Student: The binder covers a surface of helices, strands and loops, rich in methionine and glycine, on a YCII-related domain-containing protein from Bacteroidota.

The target sequence is MKKFIVIYHSTPEANKEMAAATPKQQAKGMDAWMKWGAKCGAQLVDMGAPLVGGLAVALDGTSKKSRKNVSGYSILQADSMDKAKKLLKGHPHLKANAGCTLEINEVMPMPTM

The starting nanobody is QVQLVESGGGLVQAGGSLRLSCAASRRTSSISIMAWFRQAPGKEREFVAKIETKDDSTTYGDSVKGRFTISRDKGKNTVYLQMDSLKPEDTAVYYCAAFNLRSRGYFVFGKIYWGQGTQVTVSS

The two are predicted to dock like this:
């Protein structure tokens, strides 16, 4: 199987709206993530974590606030990109807010000897 | 690593009953939800029931409400599924799951542990 990194993006505006979620909306979100995890089964290698405090780092070691809006990650495994994409259809992050998007990249394995 | 072991599956006639058990093989870190899912051939895994370990509150899938009951033994890391009034449509592999999920805003993270599954077959 191939591995894929899923990069979560959410705009500052989306983060603000989601932080104001009611307890009912939060519970609905938790259930949706649980169901997504079950849909993936063993294909969800790492449910991942939220990411905060992104910096863009320059060659001279200086940095500034990143504008990429990276807010989390997950790791999937699947036989192909098309099959990995099917797991992401209707993902709870995409449903949470219009400013919430996903990006998926295949992890290239190192050549074996 | 947490290993979950299901037992109690088998063949039963329609209208009959089965009781499934799921035991953790070793002490777990903070498990917040224990649940049952099922998967019939050619179908996606379907939610059946969950129990929250903090207060034993339960939730059921629409297709099993009133017929299935989830419970757990507080002194053991064991969850049960009592399945009554079984129908041929209940035929599936039943999976136990344990969830240690947390949220930060809308983002949910943590660990999911799965059992290997037990077959339930309901004949007409």
């Amino acid at each position: 199987m191939k591995k894929f990194i899923v990069i979560y993006h959410s705009t500052p505006e989306a983060n603000k709206e989601m932080a104001a979620a009611t307890p009912k909306q939060q519970a609905k979100g938790m259930d949706a993530w649980m169901k997504w995890g079950a849909k993936c089964g063993a294909q969800l290698v790492d449910m991942g974590a939220p990411l905060v405090g992104g910096l863009a780092v320059a060659l001279d070691g200086t940095s500034k606030k990143s504008r990429k809006n990276v807010s989390g990650y997950s790791i999937l495994q699947a036989d192909s990109m098309d099959k990995a994409k099917k797991l992401l259809k209707g993902h709870p992050h995409l449903k949470a807010n219009a400013g919430c998007t996903l990006e998926i990249n295949e992890v290239m394995p190192m050549p074996t000897m | 690593q947490v290993q979950l072991v299901e037992s109690g599956g088998g063949l039963v006639q329609a209208g009959g009953s089965l009781r499934l058990s799921c035991a953790a093989s070793r002490r777990t870190s903070s498990i917040s939800i224990m649940a049952w899912f099922r998967q019939a051939p050619g179908k996606e895994r379907e939610f059946v029931a969950k129990i929250e370990t903090k207060d034993d509150s339960t939730t059921y899938g629409d297709s099993v409400k009133g017929r299935f009951t989830i419970s757990r033994d507080k002194g053991k890391n064991t969850v049960y599924l009592q399945m009554d009034s079984l129908k041929p449509e209940d035929t599936a592999v039943y999976y136990c799951a344990a969830f240690n999920l947390r949220s930060r805003g809308y983002f949910v993270f943590g660990k999911i542990y799965w059992g290997q599954g037990t077959q339930v077959t309901v004949s007409s």

Tutor: Structures and binding changes alike come from a computational model, not from measurement. Numbering is sequential along each chain.

Student: In the binder's CDR3, S103 grazes target M30. Tell me if S103→R compromises binding.

Tutor: No, predicted binding is intact. Arginine reaches target Q26 without evident benefit, so the starting design remains the parent.

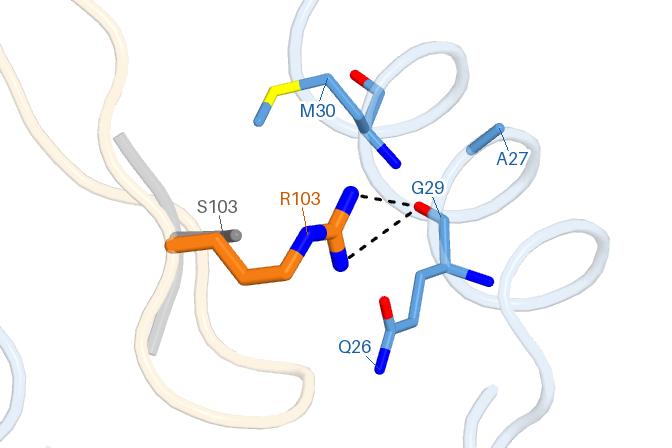
S103→R near target Q26 and M30, with the old side chain gray, the new one orange and target residues blue. Only one of the repeated predictions is pictured each time, with dashes for its possible hydrogen bonds; the discussion ignores those that don't recur across predictions.

Student: CDR3's R104 and F109 both rest on target P50. Would R104→W with F109→W raise or lower binding?

Tutor: Neither is expected, so the parent stays. W104 has no stable contact, and W109 covers target A49 and P50. Nearby gains may offset binder F107 losing target Y8 and W33.

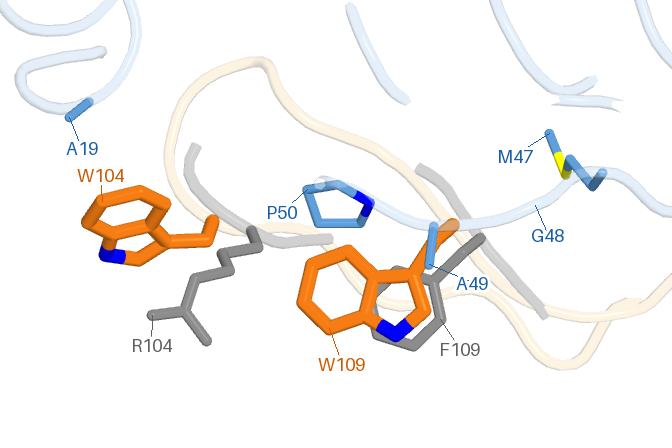
R104→W and F109→W with target M47, A49 and P50.

Student: CDR3's F99 lies against target M34. Does F99→Y favour binding or disfavour it?

Tutor: Disfavours it, in the model. No reliable pose emerges, but the added hydroxyl may suit a nonpolar contact poorly.

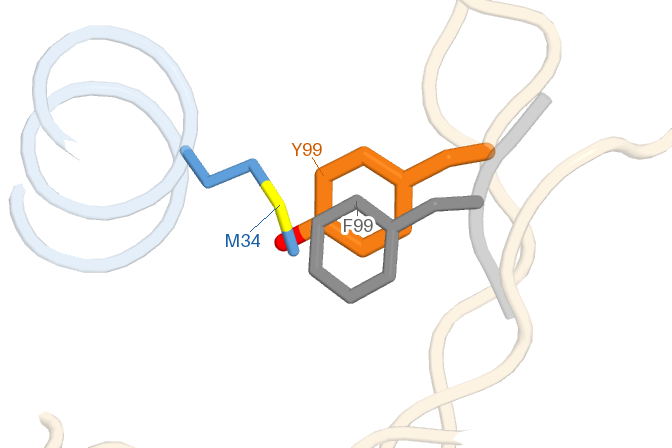
F99→Y beside target M34.

Student: CDR3's I112 sits on G37, in a target helix. Tell me if I112→N compromises binding.

Tutor: Yes, predicted binding suffers. The pose is uncertain; perhaps polar asparagine is a poor cover for the flat patch that glycine leaves.

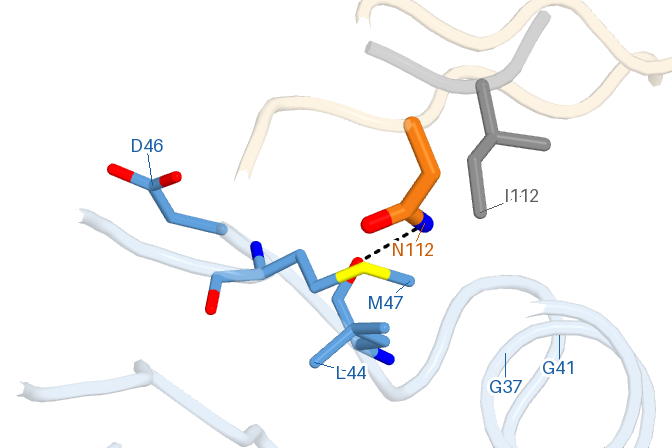
I112→N with target G37, L44 and M47.

Student: CDR3's G110 brushes target M47. Relative to the parent, would G110→I raise or lower binding?

Tutor: Lower it, the model suggests, without settling on a pose. The loop may need glycine's small size or backbone freedom.

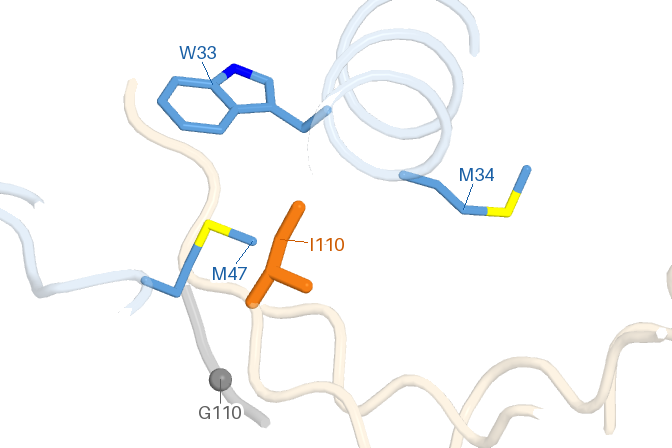
G110→I with target W33, M34 and M47.

Student: Does R104→F, replacing the arginine on target P50, favour binding or disfavour it?

Tutor: Neither, by prediction. The ring meets target P50 and V52, but that brings no clear advantage and isn't kept.

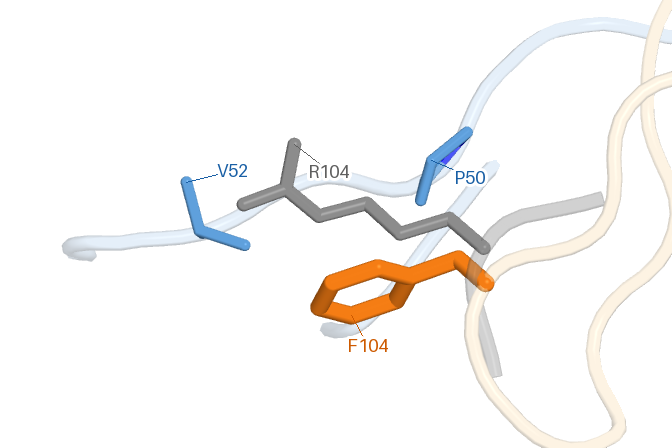
R104→F with target P50 and V52.

Student: In CDR3, N100 has no lasting contact, while V108 touches target M30 and W33. Tell me if N100→E with V108→I compromises binding.

Tutor: Yes, computed binding weakens. There is no dependable pose, and the new charge, the extra bulk or both could be responsible.

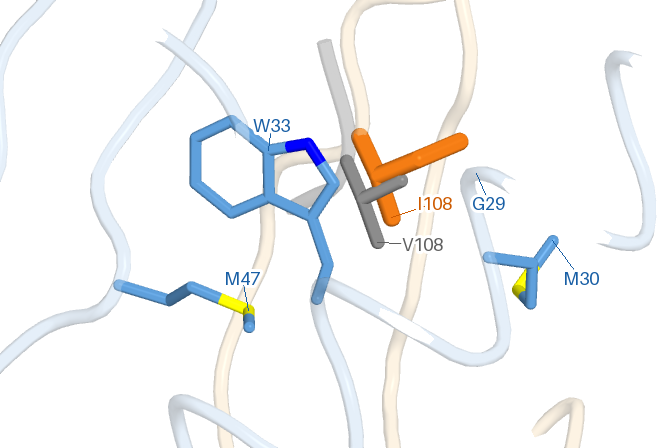
V108→I with target M30 and W33.

Student: CDR3's F107 nestles against target Y8, W33 and P50. Would F107→G raise or lower binding?

Tutor: It is expected to lower it. The resulting pose is unclear, but removing the ring presumably sacrifices packing among the target's aromatics.

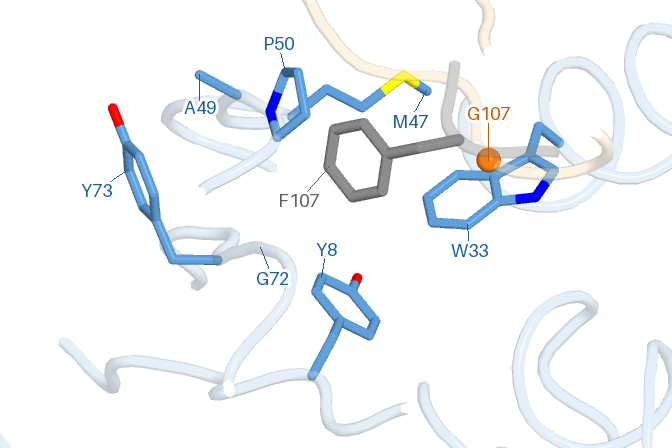
F107→G with target Y8, W33 and P50.

Student: CDR3's Y106 touches target M18, A21 and A96 and makes a backbone hydrogen bond to W33. Does Y106→G favour binding or disfavour it?

Tutor: Favours it, by prediction, and this design becomes the parent. Glycine only skims target M18 and W33, so added contact isn't the explanation. Perhaps the loop settles more easily without the ring.

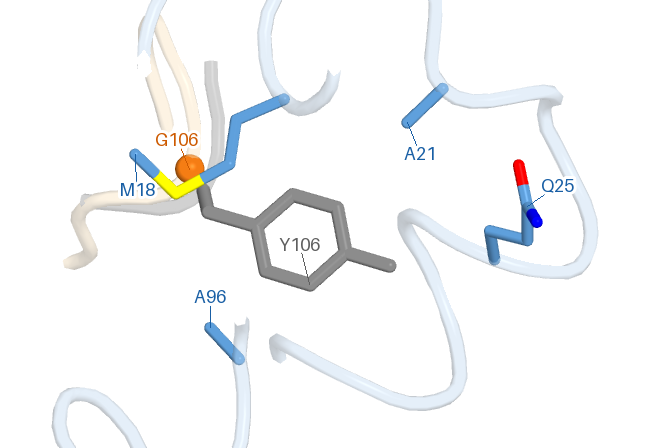
Y106→G with target M18, A21 and A96.

Student: CDR3's R102 grazes target M30, and V108 rests on M30 and W33. Tell me if R102→D with V108→F compromises binding.

Tutor: Yes, modelled binding falls. D102 holds no contact, and F108 adds target G29, while binder L101 loses target M30 and M34. The ring may displace L101, though the charge reversal could also matter.

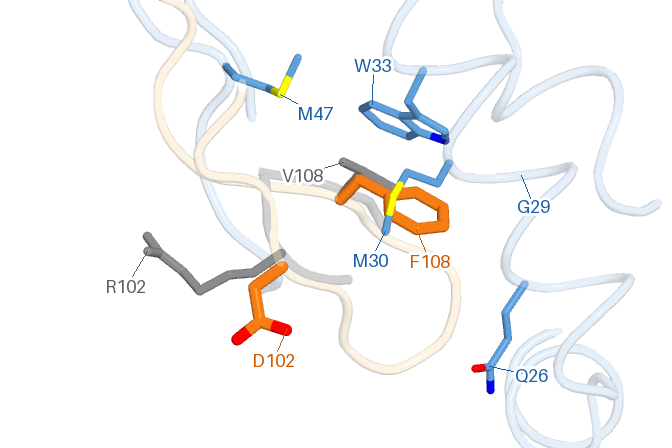
R102→D and V108→F with target G29, M30 and W33.

Student: Binder F109 now spans the target loop at G48, A49 and P50. Would F109→L raise or lower binding?

Tutor: Lower it, according to the model. Leucine keeps only P50, probably because it cannot cover that stretch as a flat ring does.

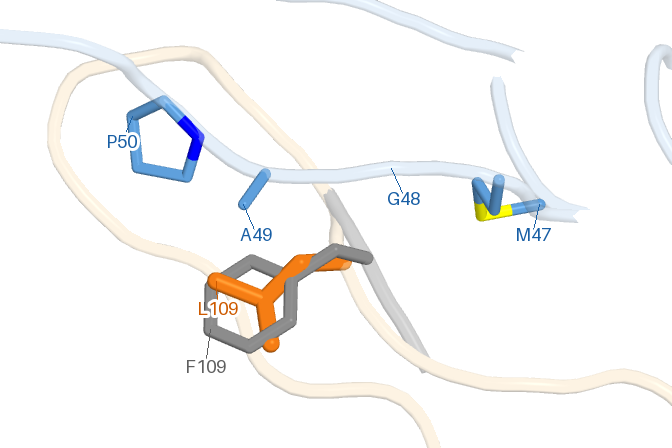
F109→L with target G48, A49 and P50.

Student: In this parent, S103 brushes target M30 and R104 has no stable partner. Do S103→R and R104→F together favour binding or disfavour it?

Tutor: They favour predicted binding, and both carry forward. R103 meets target Q26 and M30, F104 covers target P50 and V52, and binder G106 gains a backbone hydrogen bond to target W33. Each was neutral alone beside Y106, so the gain may depend on their pairing, on G106, or on both.

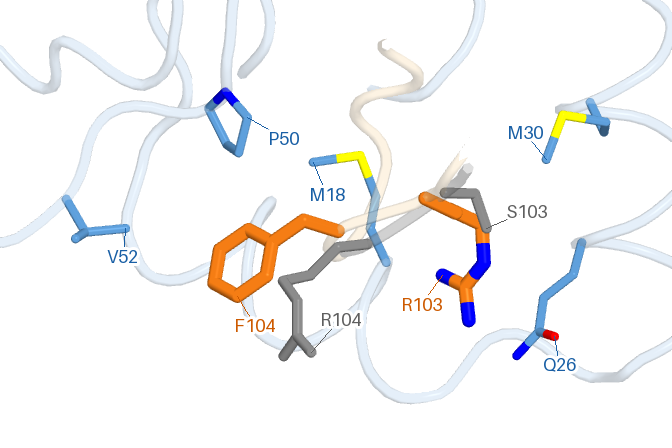
S103→R and R104→F with target Q26, M30, P50 and V52.

Student: S32, in CDR1, makes no consistent target contact. Tell me if S32→N compromises binding.

Tutor: It doesn't; predicted binding strengthens, giving a new parent. Asparagine has no steady partner either. Binder F109 gains target M47 and G48, while other contacts lapse, including that hydrogen bond. The effect may be indirect; the contacts don't clearly explain it.

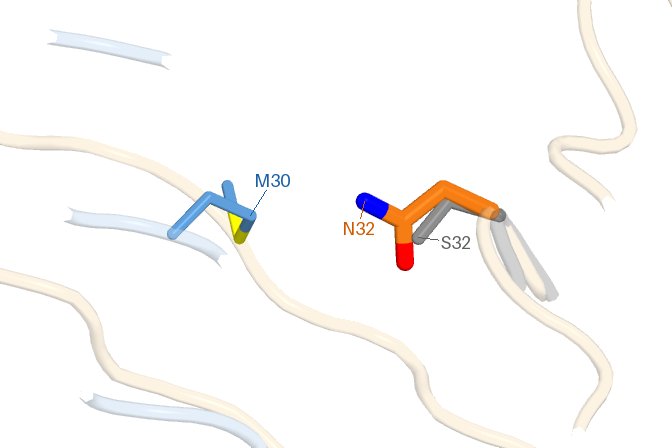
S32→N with target M30.

Student: Binder I112 still sits on target G37. Would I112→L raise or lower binding?

Tutor: Neither; computed binding is about the same, and isoleucine stays. Leucine keeps target G37 and adds M47, suggesting that either aliphatic shape serves.

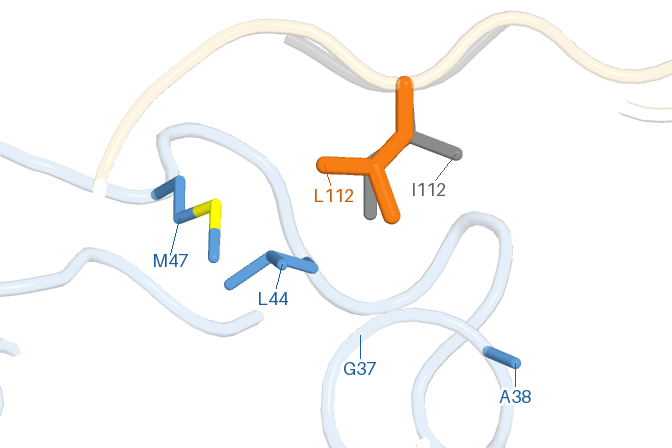
I112→L with target G37 and M47.

Student: With binder F109 covering target M47 through P50, does F109→L favour binding or disfavour it?

Tutor: Strongly disfavours it, in the prediction. Leucine holds only A49 and P50. The penalty may be larger now because the ring covers more of the loop.

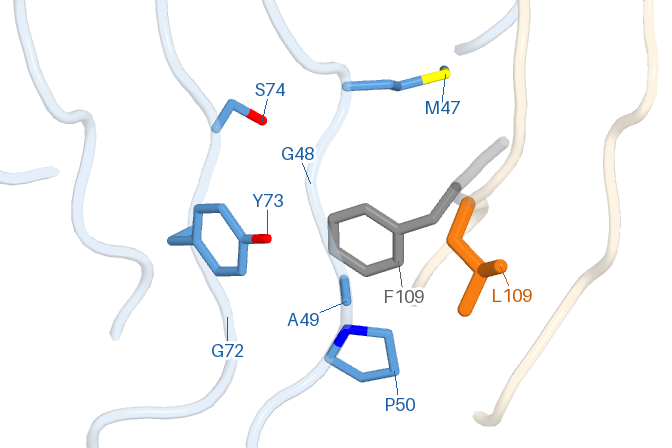
F109→L with target M47, G48, A49 and P50.

Student: Binder G106 skims target M18 and W33. Tell me if the reversal G106→Y compromises binding.

Tutor: Yes, predicted binding drops sharply. Tyrosine meets target M18 without recovering its other former contacts, which suggests its bulk fits this loop poorly.

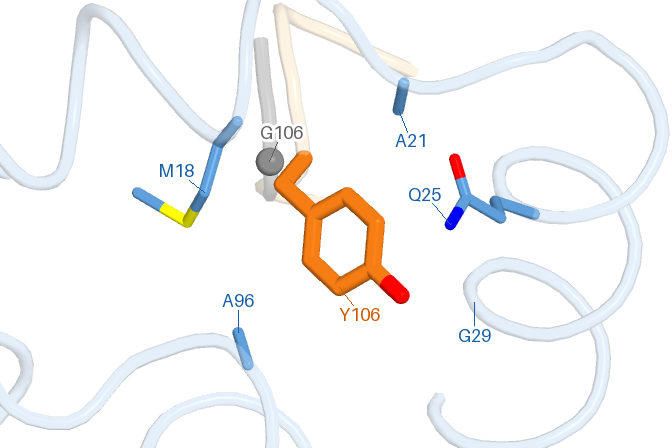
G106→Y with target M18, A21 and A96.

Student: Would I112→S, replacing the isoleucine on target G37, raise or lower binding?

Tutor: It is predicted to lower it. Serine has no lasting contact, and binder F109 loses target M47. Alongside the asparagine and leucine results, that points to a need for nonpolar bulk.

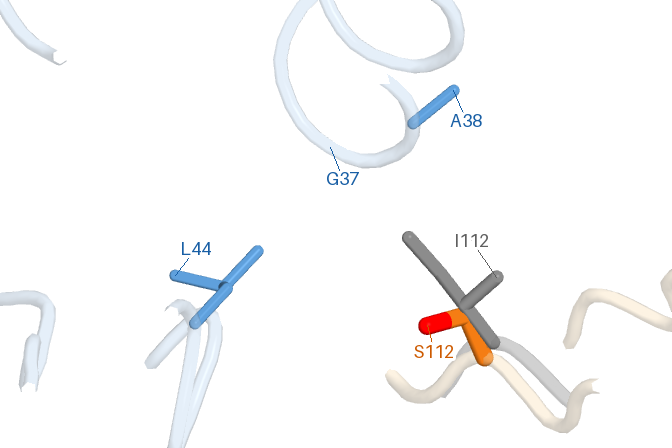
I112→S with target G37, A38 and L44.

Student: Binder R103 rests on target Q26, and G106 lightly touches target M18 and W33. Does R103→S with G106→I favour binding or disfavour it?

Tutor: Disfavours it heavily, in the model. S103 merely grazes target M30, I106 meets target M18 and A96, and binder F109 loses target M47 and G48. Bulk at 106 is a plausible cause, but this design doesn't separate the substitutions.

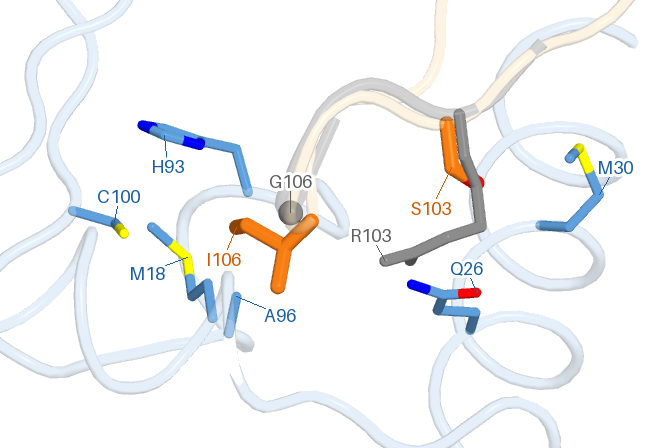
R103→S and G106→I with target M18, Q26, M30 and A96.

Student: Which design comes out best overall?

Tutor: The one carrying S32→N, S103→R, R104→F and Y106→G. It is predicted to bind far better than the start, with a confidently modelled interface.

Its sequence is QVQLVESGGGLVQAGGSLRLSCAASRRTSSINIMAWFRQAPGKEREFVAKIETKDDSTTYGDSVKGRFTISRDKGKNTVYLQMDSLKPEDTAVYYCAAFNLRRFGGFVFGKIYWGQGTQVTVSS

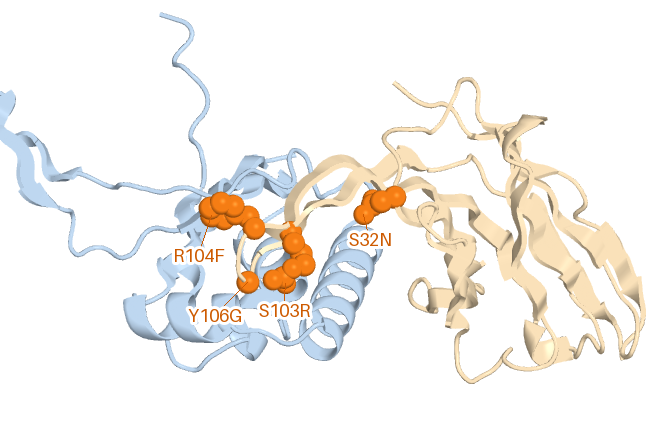
The final complex, with the target pale blue, the binder pale orange and side chains that differ from the start as orange spheres.

Student: What does this target want from a binder?

Tutor: The predictions favour a largely nonpolar CDR3. Its F107 lies against target Y8, W33, S71 and H93, F109 along target M47 to P50, and F99 on target M34. Binder L101 and V108 cover target M30, and isoleucine or leucine at 112 suits target G37. Outside CDR3, F37, F47 and W114 pack around target M34 and A38, and K50 forms a salt bridge with target D31, though no design tests those positions.

They also favour glycine at binder position 106, R103 paired with F104, and N32 despite its lack of steady contact. They argue against tyrosine at 99, bulk at 106 or 110, losing the ring at 107 or 109, and polar residues at 112.